# Fitting a helical minibinder to a DNA methyltransferase

The target was a DNA methyltransferase, or possibly one domain of it, from the class of enzymes that add methyl groups to DNA bases. The site was a patch of beta strands bordered by a helix and several loops, and the binder was a 63-residue helical miniprotein.

Target sequence: MAKRYQIILADPPWCYGSRGARGGKFGELDYSSMTISDMCRMDVESIASPVAHLYMWVTSPFLADCHAVASAWGFKQFIRCEKVWGKVKESGARHGVCGPHGMSDCEFLLLFARGGKTTSMYNGKKRNQYQLEKLPFTGKHSEKPDEFRDMIDHKYVDGLSKLEMFARYSVEGWDVFGNEAPNSITIETKPC

Starting binder: MTEQERHERFARSTLRAFEAFVREMNPELTDEQVAEELRKFVEGQSEGFTRALAEIEARFAAR

Folding the sequences together gives this model.
Amino acid sequence: MAKRYQIILADPPWCYGSRGARGGKFGELDYSSMTISDMCRMDVESIASPVAHLYMWVTSPFLADCHAVASAWGFKQFIRCEKVWGKVKESGARHGVCGPHGMSDCEFLLLFARGGKTTSMYNGKKRNQYQLEKLPFTGKHSEKPDEFRDMIDHKYVDGLSKLEMFARYSVEGWDVFGNEAPNSITIETKPC
Amino acid sequence: MTEQERHERFARSTLRAFEAFVREMNPELTDEQVAEELRKFVEGQSEGFTRALAEIEARFAAR
């Protein structure tokens, strides 16, 4: 019997189509770099609660594709762009610059849902509703600021089942699945 | 709601969040400069993003 999760946080290792596929293992999903098709094959729906939220990290090149991944995972309702991470220097003294040479880096944390009345999972506490979070970029590979997980935790009643997909380490209160983590679960792959 | 309607809501919500990011990080930009950054962001995205941009640009022209 597979455990079912009410809250899923995912940081997929987005990769362009055939470029990423050449780096994968023969016949198996390579969780260090995945195409859109590879991600859609993960049977996330079977481990999702009938009423659940999915938080997905997305960078701008993949915004056109992420809805298809969420839908393949059983999350057909887009709720909102929950957060934009505005990457700043560790000093915090200098804010990003957008000029003729380009823009400061950002990443999007999108919220999807499945089932009805998912707002019943909220605890009703006052929370920061401002979408933009300016937080330091530390330079560590793929690492997102821990503050975002804390913000998610703050929204919900106690005792919900929580999974972090593509996790790098264990965190209290969250089961984990990822290439670098001591996995709490197995996620099956749909046939091609 | 249809699949197209869901996608358009997604595009509108995401582009508005990106606009807010651009403005917060670059408070000196004019509306025209913000629109240029949004056009670069939308380039290569779905048609829903193009429609969302047109809505934002219309608001700029009305101010």

Every structure and binding outcome here was predicted by a computer model, not measured. Each mutant was made from the best design so far, the incumbent, and compared with it. The starting design had no reliable bound pose.

## The binder's first and second helices

The first mutant changed Arg6 to Ile, Ser13 to Asn and Phe21 to Trp, all in the first helix, and made for a worse predicted binder. Neither it nor its parent had a dependable pose, so contacts could not explain the decline.

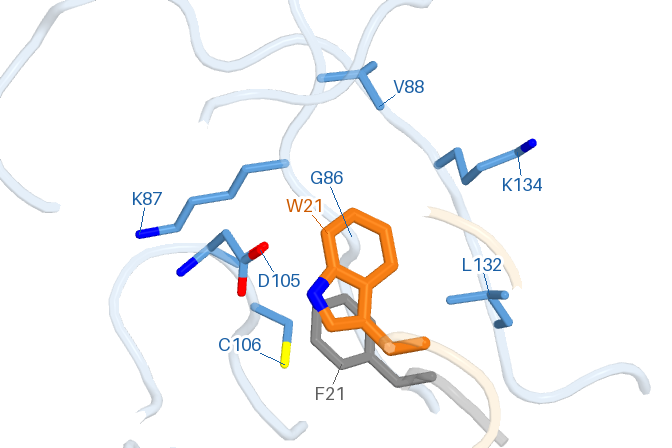
Phe21 to Trp near the target's Gly86, Cys106 and Leu132, with the old side chain gray, the new one orange and target residues blue. In every panel, a dashed line is a polar contact in that particular model; only those that persist from model to model count as bonds in the text.

For Phe21 to Thr alone, predicted binding was steady. The small threonine rested against the target's Val84 and Cys106, but the parent offered no trustworthy contacts for comparison. The starting design remained the incumbent.

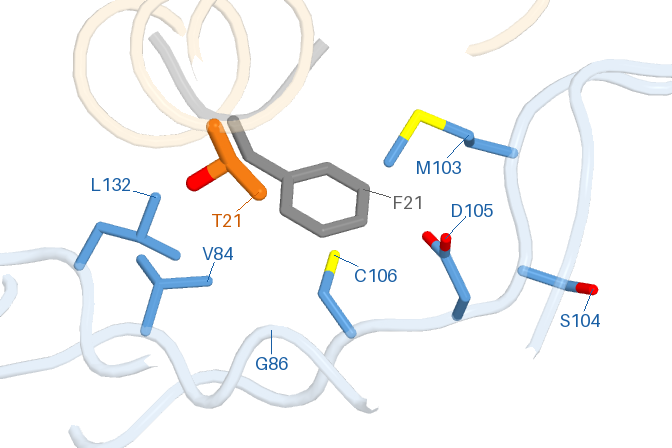
Phe21 to Thr beside the target's Val84, Gly86 and Cys106.

With Phe41 to His, in the second helix, the modelled grip on the target loosened. Histidine is more polar than phenylalanine and harder to bury, though without a reliable pose for either design that explanation was only a guess.

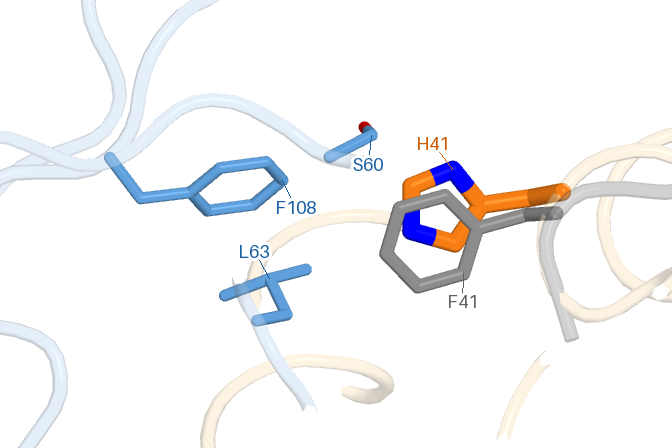
Phe41 to His near the target's Ser60, Leu63 and Phe108.

Arg6 to Asn was classed as strongly affinity-enhancing in the prediction, and became the incumbent. The model now gave a definite pose, in which Asn6 hydrogen-bonded to the target's His67 and to the backbone of Lys76 and Phe78, while lying against His67, Gln77 and Phe78. A short amide can both donate and accept hydrogen bonds, which suits an exposed stretch of backbone. The long, charged arginine probably fitted this spot poorly.

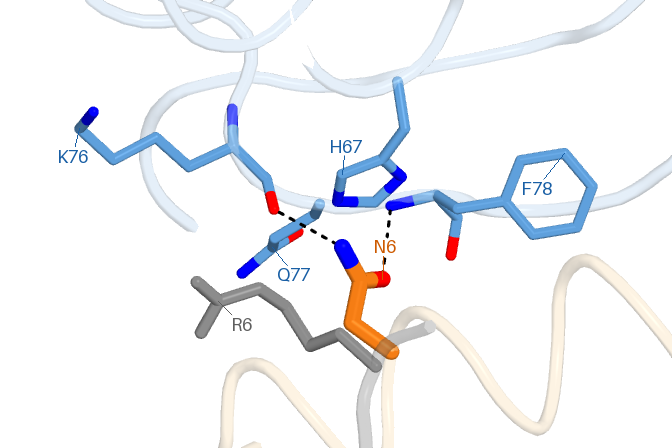
Arg6 to Asn with the target's His67, Lys76, Gln77 and Phe78.

## The target's strands and neighboring loops

On this new background, Phe21 to Leu made for a worse predicted binder. The ring had covered the target's Val84, Gly86, Met103, Asp105, Cys106 and Leu132, and leucine reached all of these except Asp105. A flat ring may cover this surface better, particularly over a glycine. Threonine had cost nothing earlier, but in a design with no settled pose to lose.

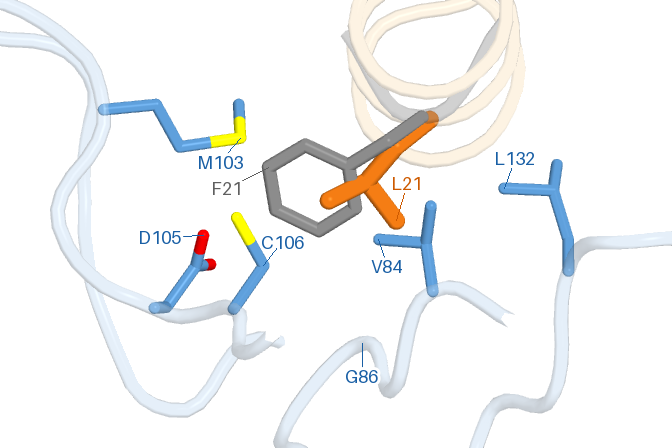
Phe21 to Leu among the target's Val84, Gly86, Met103, Asp105, Cys106 and Leu132.

For Glu37 to Tyr, in the second helix, predicted binding was much lower. Glutamate had leaned on the target's Met103, whereas tyrosine lay against Cys98 and Gly99 and hydrogen-bonded to the Cys98 backbone. Meanwhile, the binder's Phe21 and Val22 both lost touch with Met103. The bulky ring seems to have gained its contacts at the expense of nearby packing.

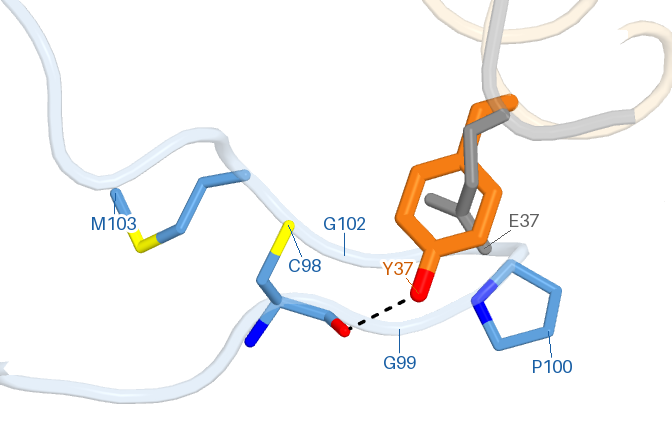
Glu37 to Tyr beside the target loop carrying Cys98, Gly99 and Met103.

The computed grip of the Asn6 to Phe mutant loosened sharply. Phenylalanine still touched the target's His67, Gln77 and Phe78, and added Phe112, but the asparagine's hydrogen bonds were gone. Extra hydrophobic contact apparently could not replace that polar anchor.

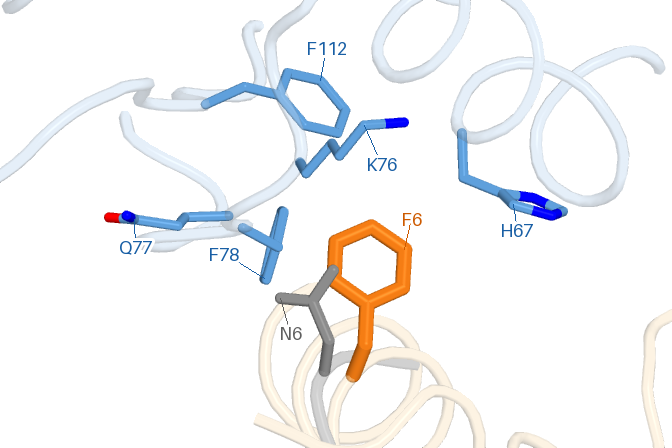
Asn6 to Phe with the target's His67, Lys76, Gln77, Phe78 and Phe112.

## The binder's second loop and third helix

Together, Glu43 to Asp, Gln45 to Asn and Phe49 to Trp were predicted to be strongly affinity-reducing. Loop position 43 had no lasting target contact in either form, and the third-helix ring at 49 met the target's Leu63 in both. Gln45, however, had touched Leu63 and hydrogen-bonded to the backbone of the target's Ser60, and the shorter asparagine did neither. Lost reach was a plausible cause, though it was not tested alone.

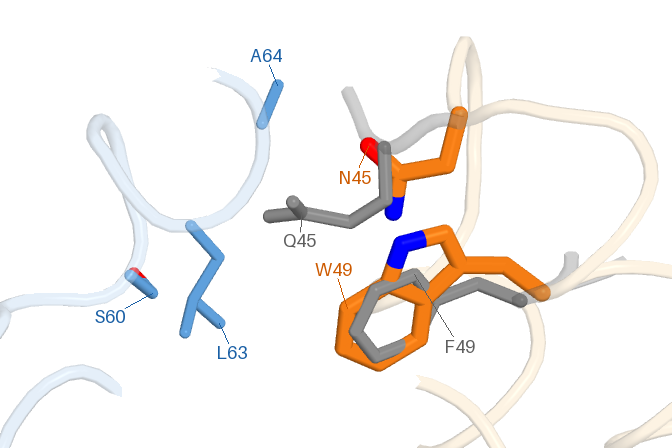
Gln45 to Asn and Phe49 to Trp near the target's Ser60, Leu63 and Ala64.

## Along the binder's first helix

Ala20 to Lys made for an essentially unchanged binder in the model and was not kept. Alanine had only grazed the target's Tyr130, while lysine hydrogen-bonded to Gln131. Elsewhere, the binder's Phe10 gained contact with the target's His67, Asn6 lost its packing there, and Glu24 lost its packing against the target's Lys134. These shifts may have cancelled out, and a hydrogen bond at an interface's edge often adds little because water competes for it.

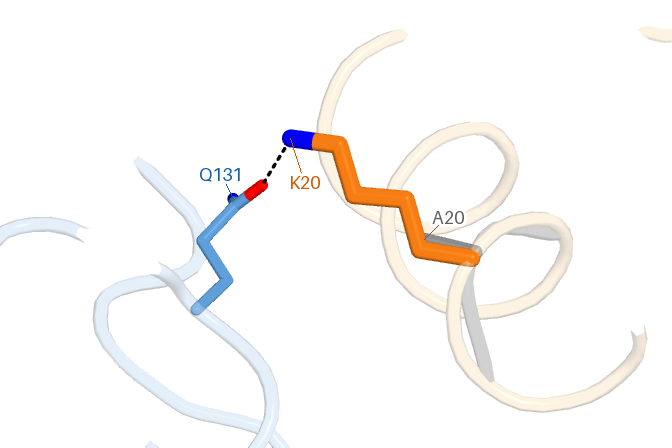
Ala20 to Lys beside the target's Gln131.

For Asn6 to Leu, Arg9 to Val and Glu37 to Tyr combined, predicted binding was far lower, and the pose became unreliable. The incumbent had used Asn6 for hydrogen bonds, Arg9 to lean on the target's Phe78, and Glu37 to touch Met103. Leucine, like phenylalanine, has no polar group to replace the amide, and Tyr37 had already fared badly alone. The valine's share could not be separated out.

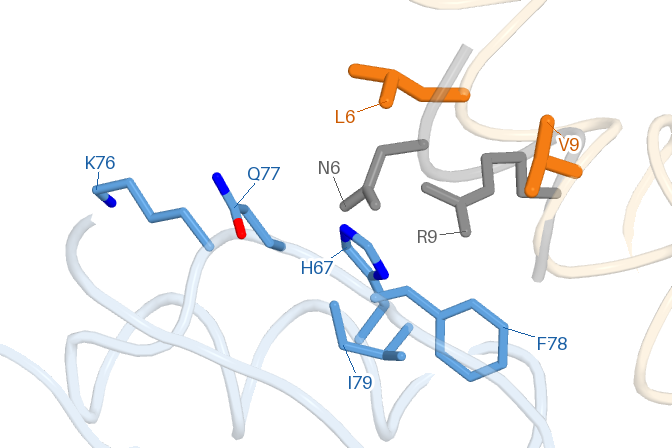
Asn6 to Leu and Arg9 to Val, overlaid on the incumbent's pose, near the target's His67, Lys76 and Phe78.

With Ser13 to Asn, Ala20 to Glu and Met25 to Ala, the modelled grip loosened greatly, leaving no credible pose. Ser13 had sat against the target's Phe78 and hydrogen-bonded to the Cys81 backbone, Ala20 had been peripheral, and Met25 had rested on the target's Arg94 and Lys134. Crowding at 13 or lost packing at 25 could have contributed, as could the new charge at 20.

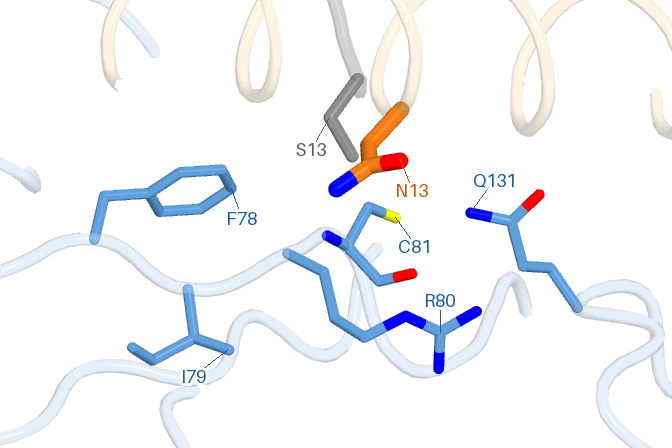
Ser13 to Asn, overlaid on the incumbent's pose, beside the target's Phe78, Arg80 and Cys81.

The mutant carrying Arg9 to Val, Ala17 to Leu and Glu43 to Tyr fell in the strongly affinity-reducing class of predictions. It too could not be placed reliably. Ala17 had fitted against the target's Cys81, where leucine may have been too large. Valine also shortened the side chain that had reached the target's Phe78, and it is a poor helix former. Glu43 had no regular partner to lose.

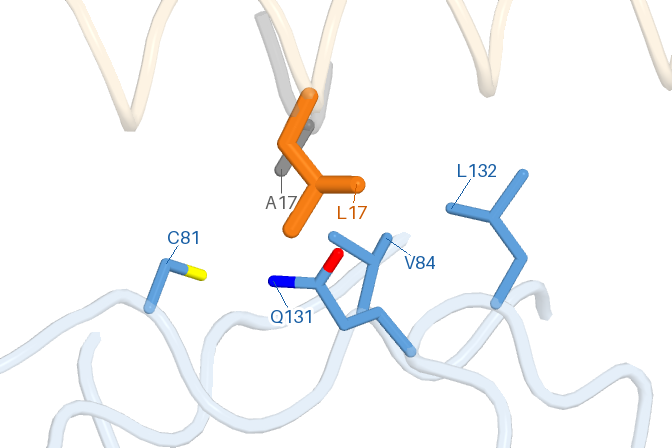
Ala17 to Leu near the target's Cys81, Val84, Gln131 and Leu132.

Phe21 to Leu, Glu37 to Asn and Gln45 to His together made for a far worse predicted binder, again without a dependable pose. They altered the residues that had met the target's strand surface, its Met103 and its Ser60 backbone, respectively. Leu21 alone had caused a smaller decline, so the other changes probably added to the damage.

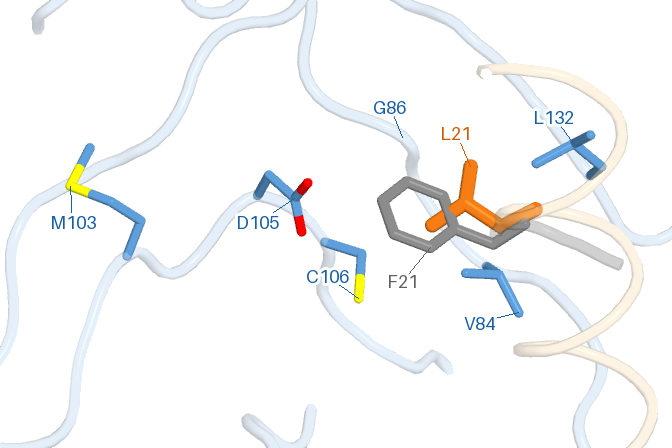
Phe21 to Leu near the target's Val84, Gly86, Cys106 and Leu132.

## Around the target's helix and glycine-rich loop

For Phe10 to Leu, predicted binding was higher, and this mutant became the incumbent. Phenylalanine had contacted the target's Leu63, Cys66, Phe78 and Leu110. Leucine kept Phe78 and Leu110 and exchanged the others for His67 and Phe112, while the binder's Phe21 lost contact with Met103. The smaller, branched side chain may have nestled more comfortably between the target's helix and strands.

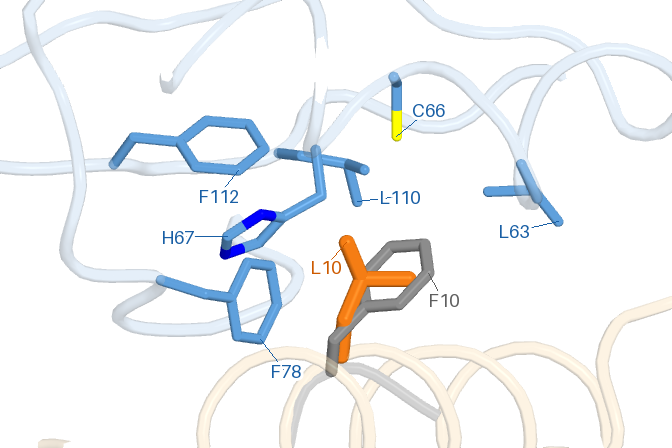
Phe10 to Leu among the target's Leu63, Cys66, His67, Phe78, Leu110 and Phe112.

With Lys40 to Arg, in the second helix, the expected grip tightened, and the change was carried forward. Lysine had made no persistent target contact, and arginine only brushed the target's Gly99. Its guanidinium group is well suited to backbone carbonyls, but such a faint contact hardly explained the gain.

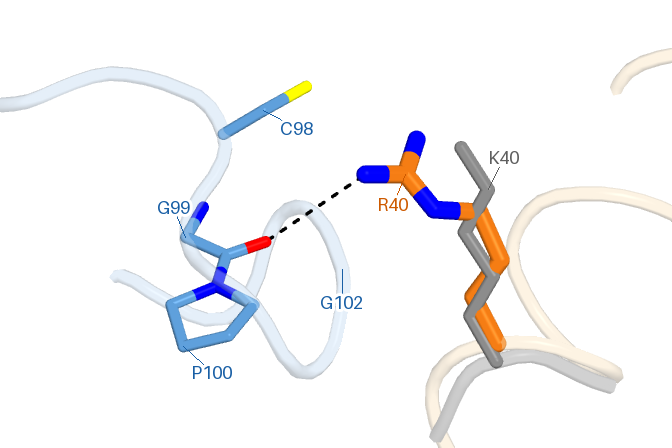
Lys40 to Arg beside the target's Cys98, Gly99, Pro100 and Gly102.

His7 to Phe, Gly48 to Ala and Phe60 to Met were jointly predicted to be affinity-enhancing, and all were kept. His7, in the first helix, had touched and hydrogen-bonded to the target's His67. Phenylalanine gave up that bond but spread across Ala64 and His67. Binder Asn6 lost its packing on His67, and Arg9 lost a hydrogen bond to the target's Ile79 backbone.

Binder positions 48 and 60, in the third helix, had no sustained target contact before or after. Better hydrophobic coverage at 7 could have helped, as could alanine steadying the helix, but no mutant separated these effects.

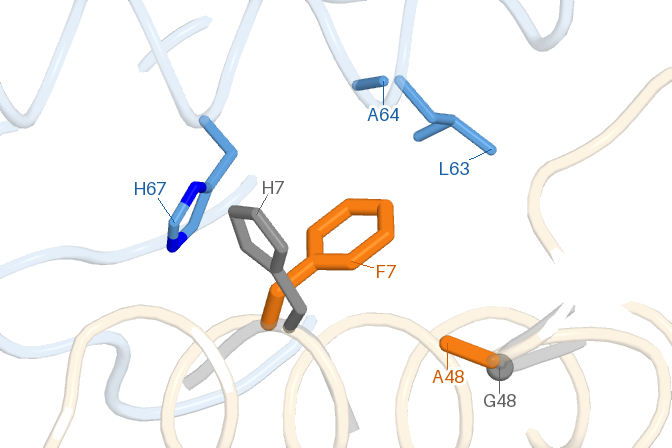
His7 to Phe and Gly48 to Ala near the target's Leu63, Ala64 and His67.

## The assembled interface

That mutant was the overall best, with a confidently modelled interface and far better predicted binding than the start. It carried Arg6 to Asn, His7 to Phe, Phe10 to Leu, Lys40 to Arg, Gly48 to Ala and Phe60 to Met.

Final binder: MTEQENFERLARSTLRAFEAFVREMNPELTDEQVAEELRRFVEGQSEAFTRALAEIEARMAAR

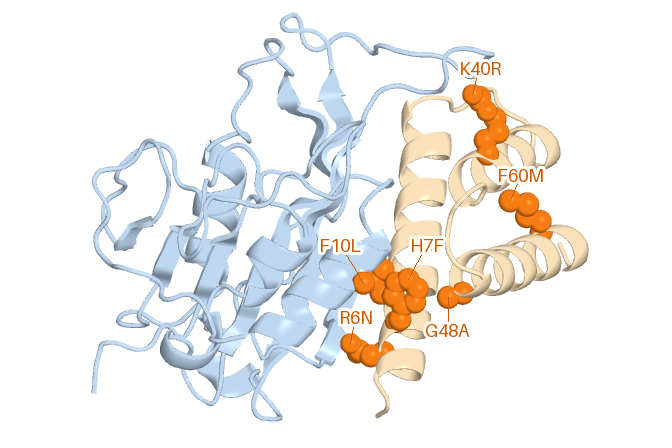
The whole complex, with the target pale blue, the binder pale orange and side chains that differ from the start as orange spheres.

## What this target wants

The predictions favored a first helix laid along the target's strands and anchored by a short amide at binder position 6, bonding to the target's His67 and the backbone of Lys76 and Phe78. They also favored leucine at 10 against the target's Phe78, Leu110 and Phe112, and phenylalanine at 21 over Val84, Gly86 and Cys106.

With less direct evidence, the models supported small residues at binder positions 13 and 17 near the target's Cys81, glutamine at 45 reaching the Ser60 backbone, and phenylalanines at 7, 18, 41 and 49 covering the patch around Leu63, Ala64 and Phe108. At the rim, the binder's Arg40 hydrogen-bonded to the target's Gly99 backbone in the final model. Binder Glu3, Glu24 and Glu28, never varied, formed salt bridges with the target's Lys76, Lys134 and Arg94, respectively.

The predictions argued against arginine or hydrophobic residues at binder position 6, leucine at 21 and tyrosine at 37. Here, a side chain's fit and the bonds it preserved appeared to matter more than added bulk.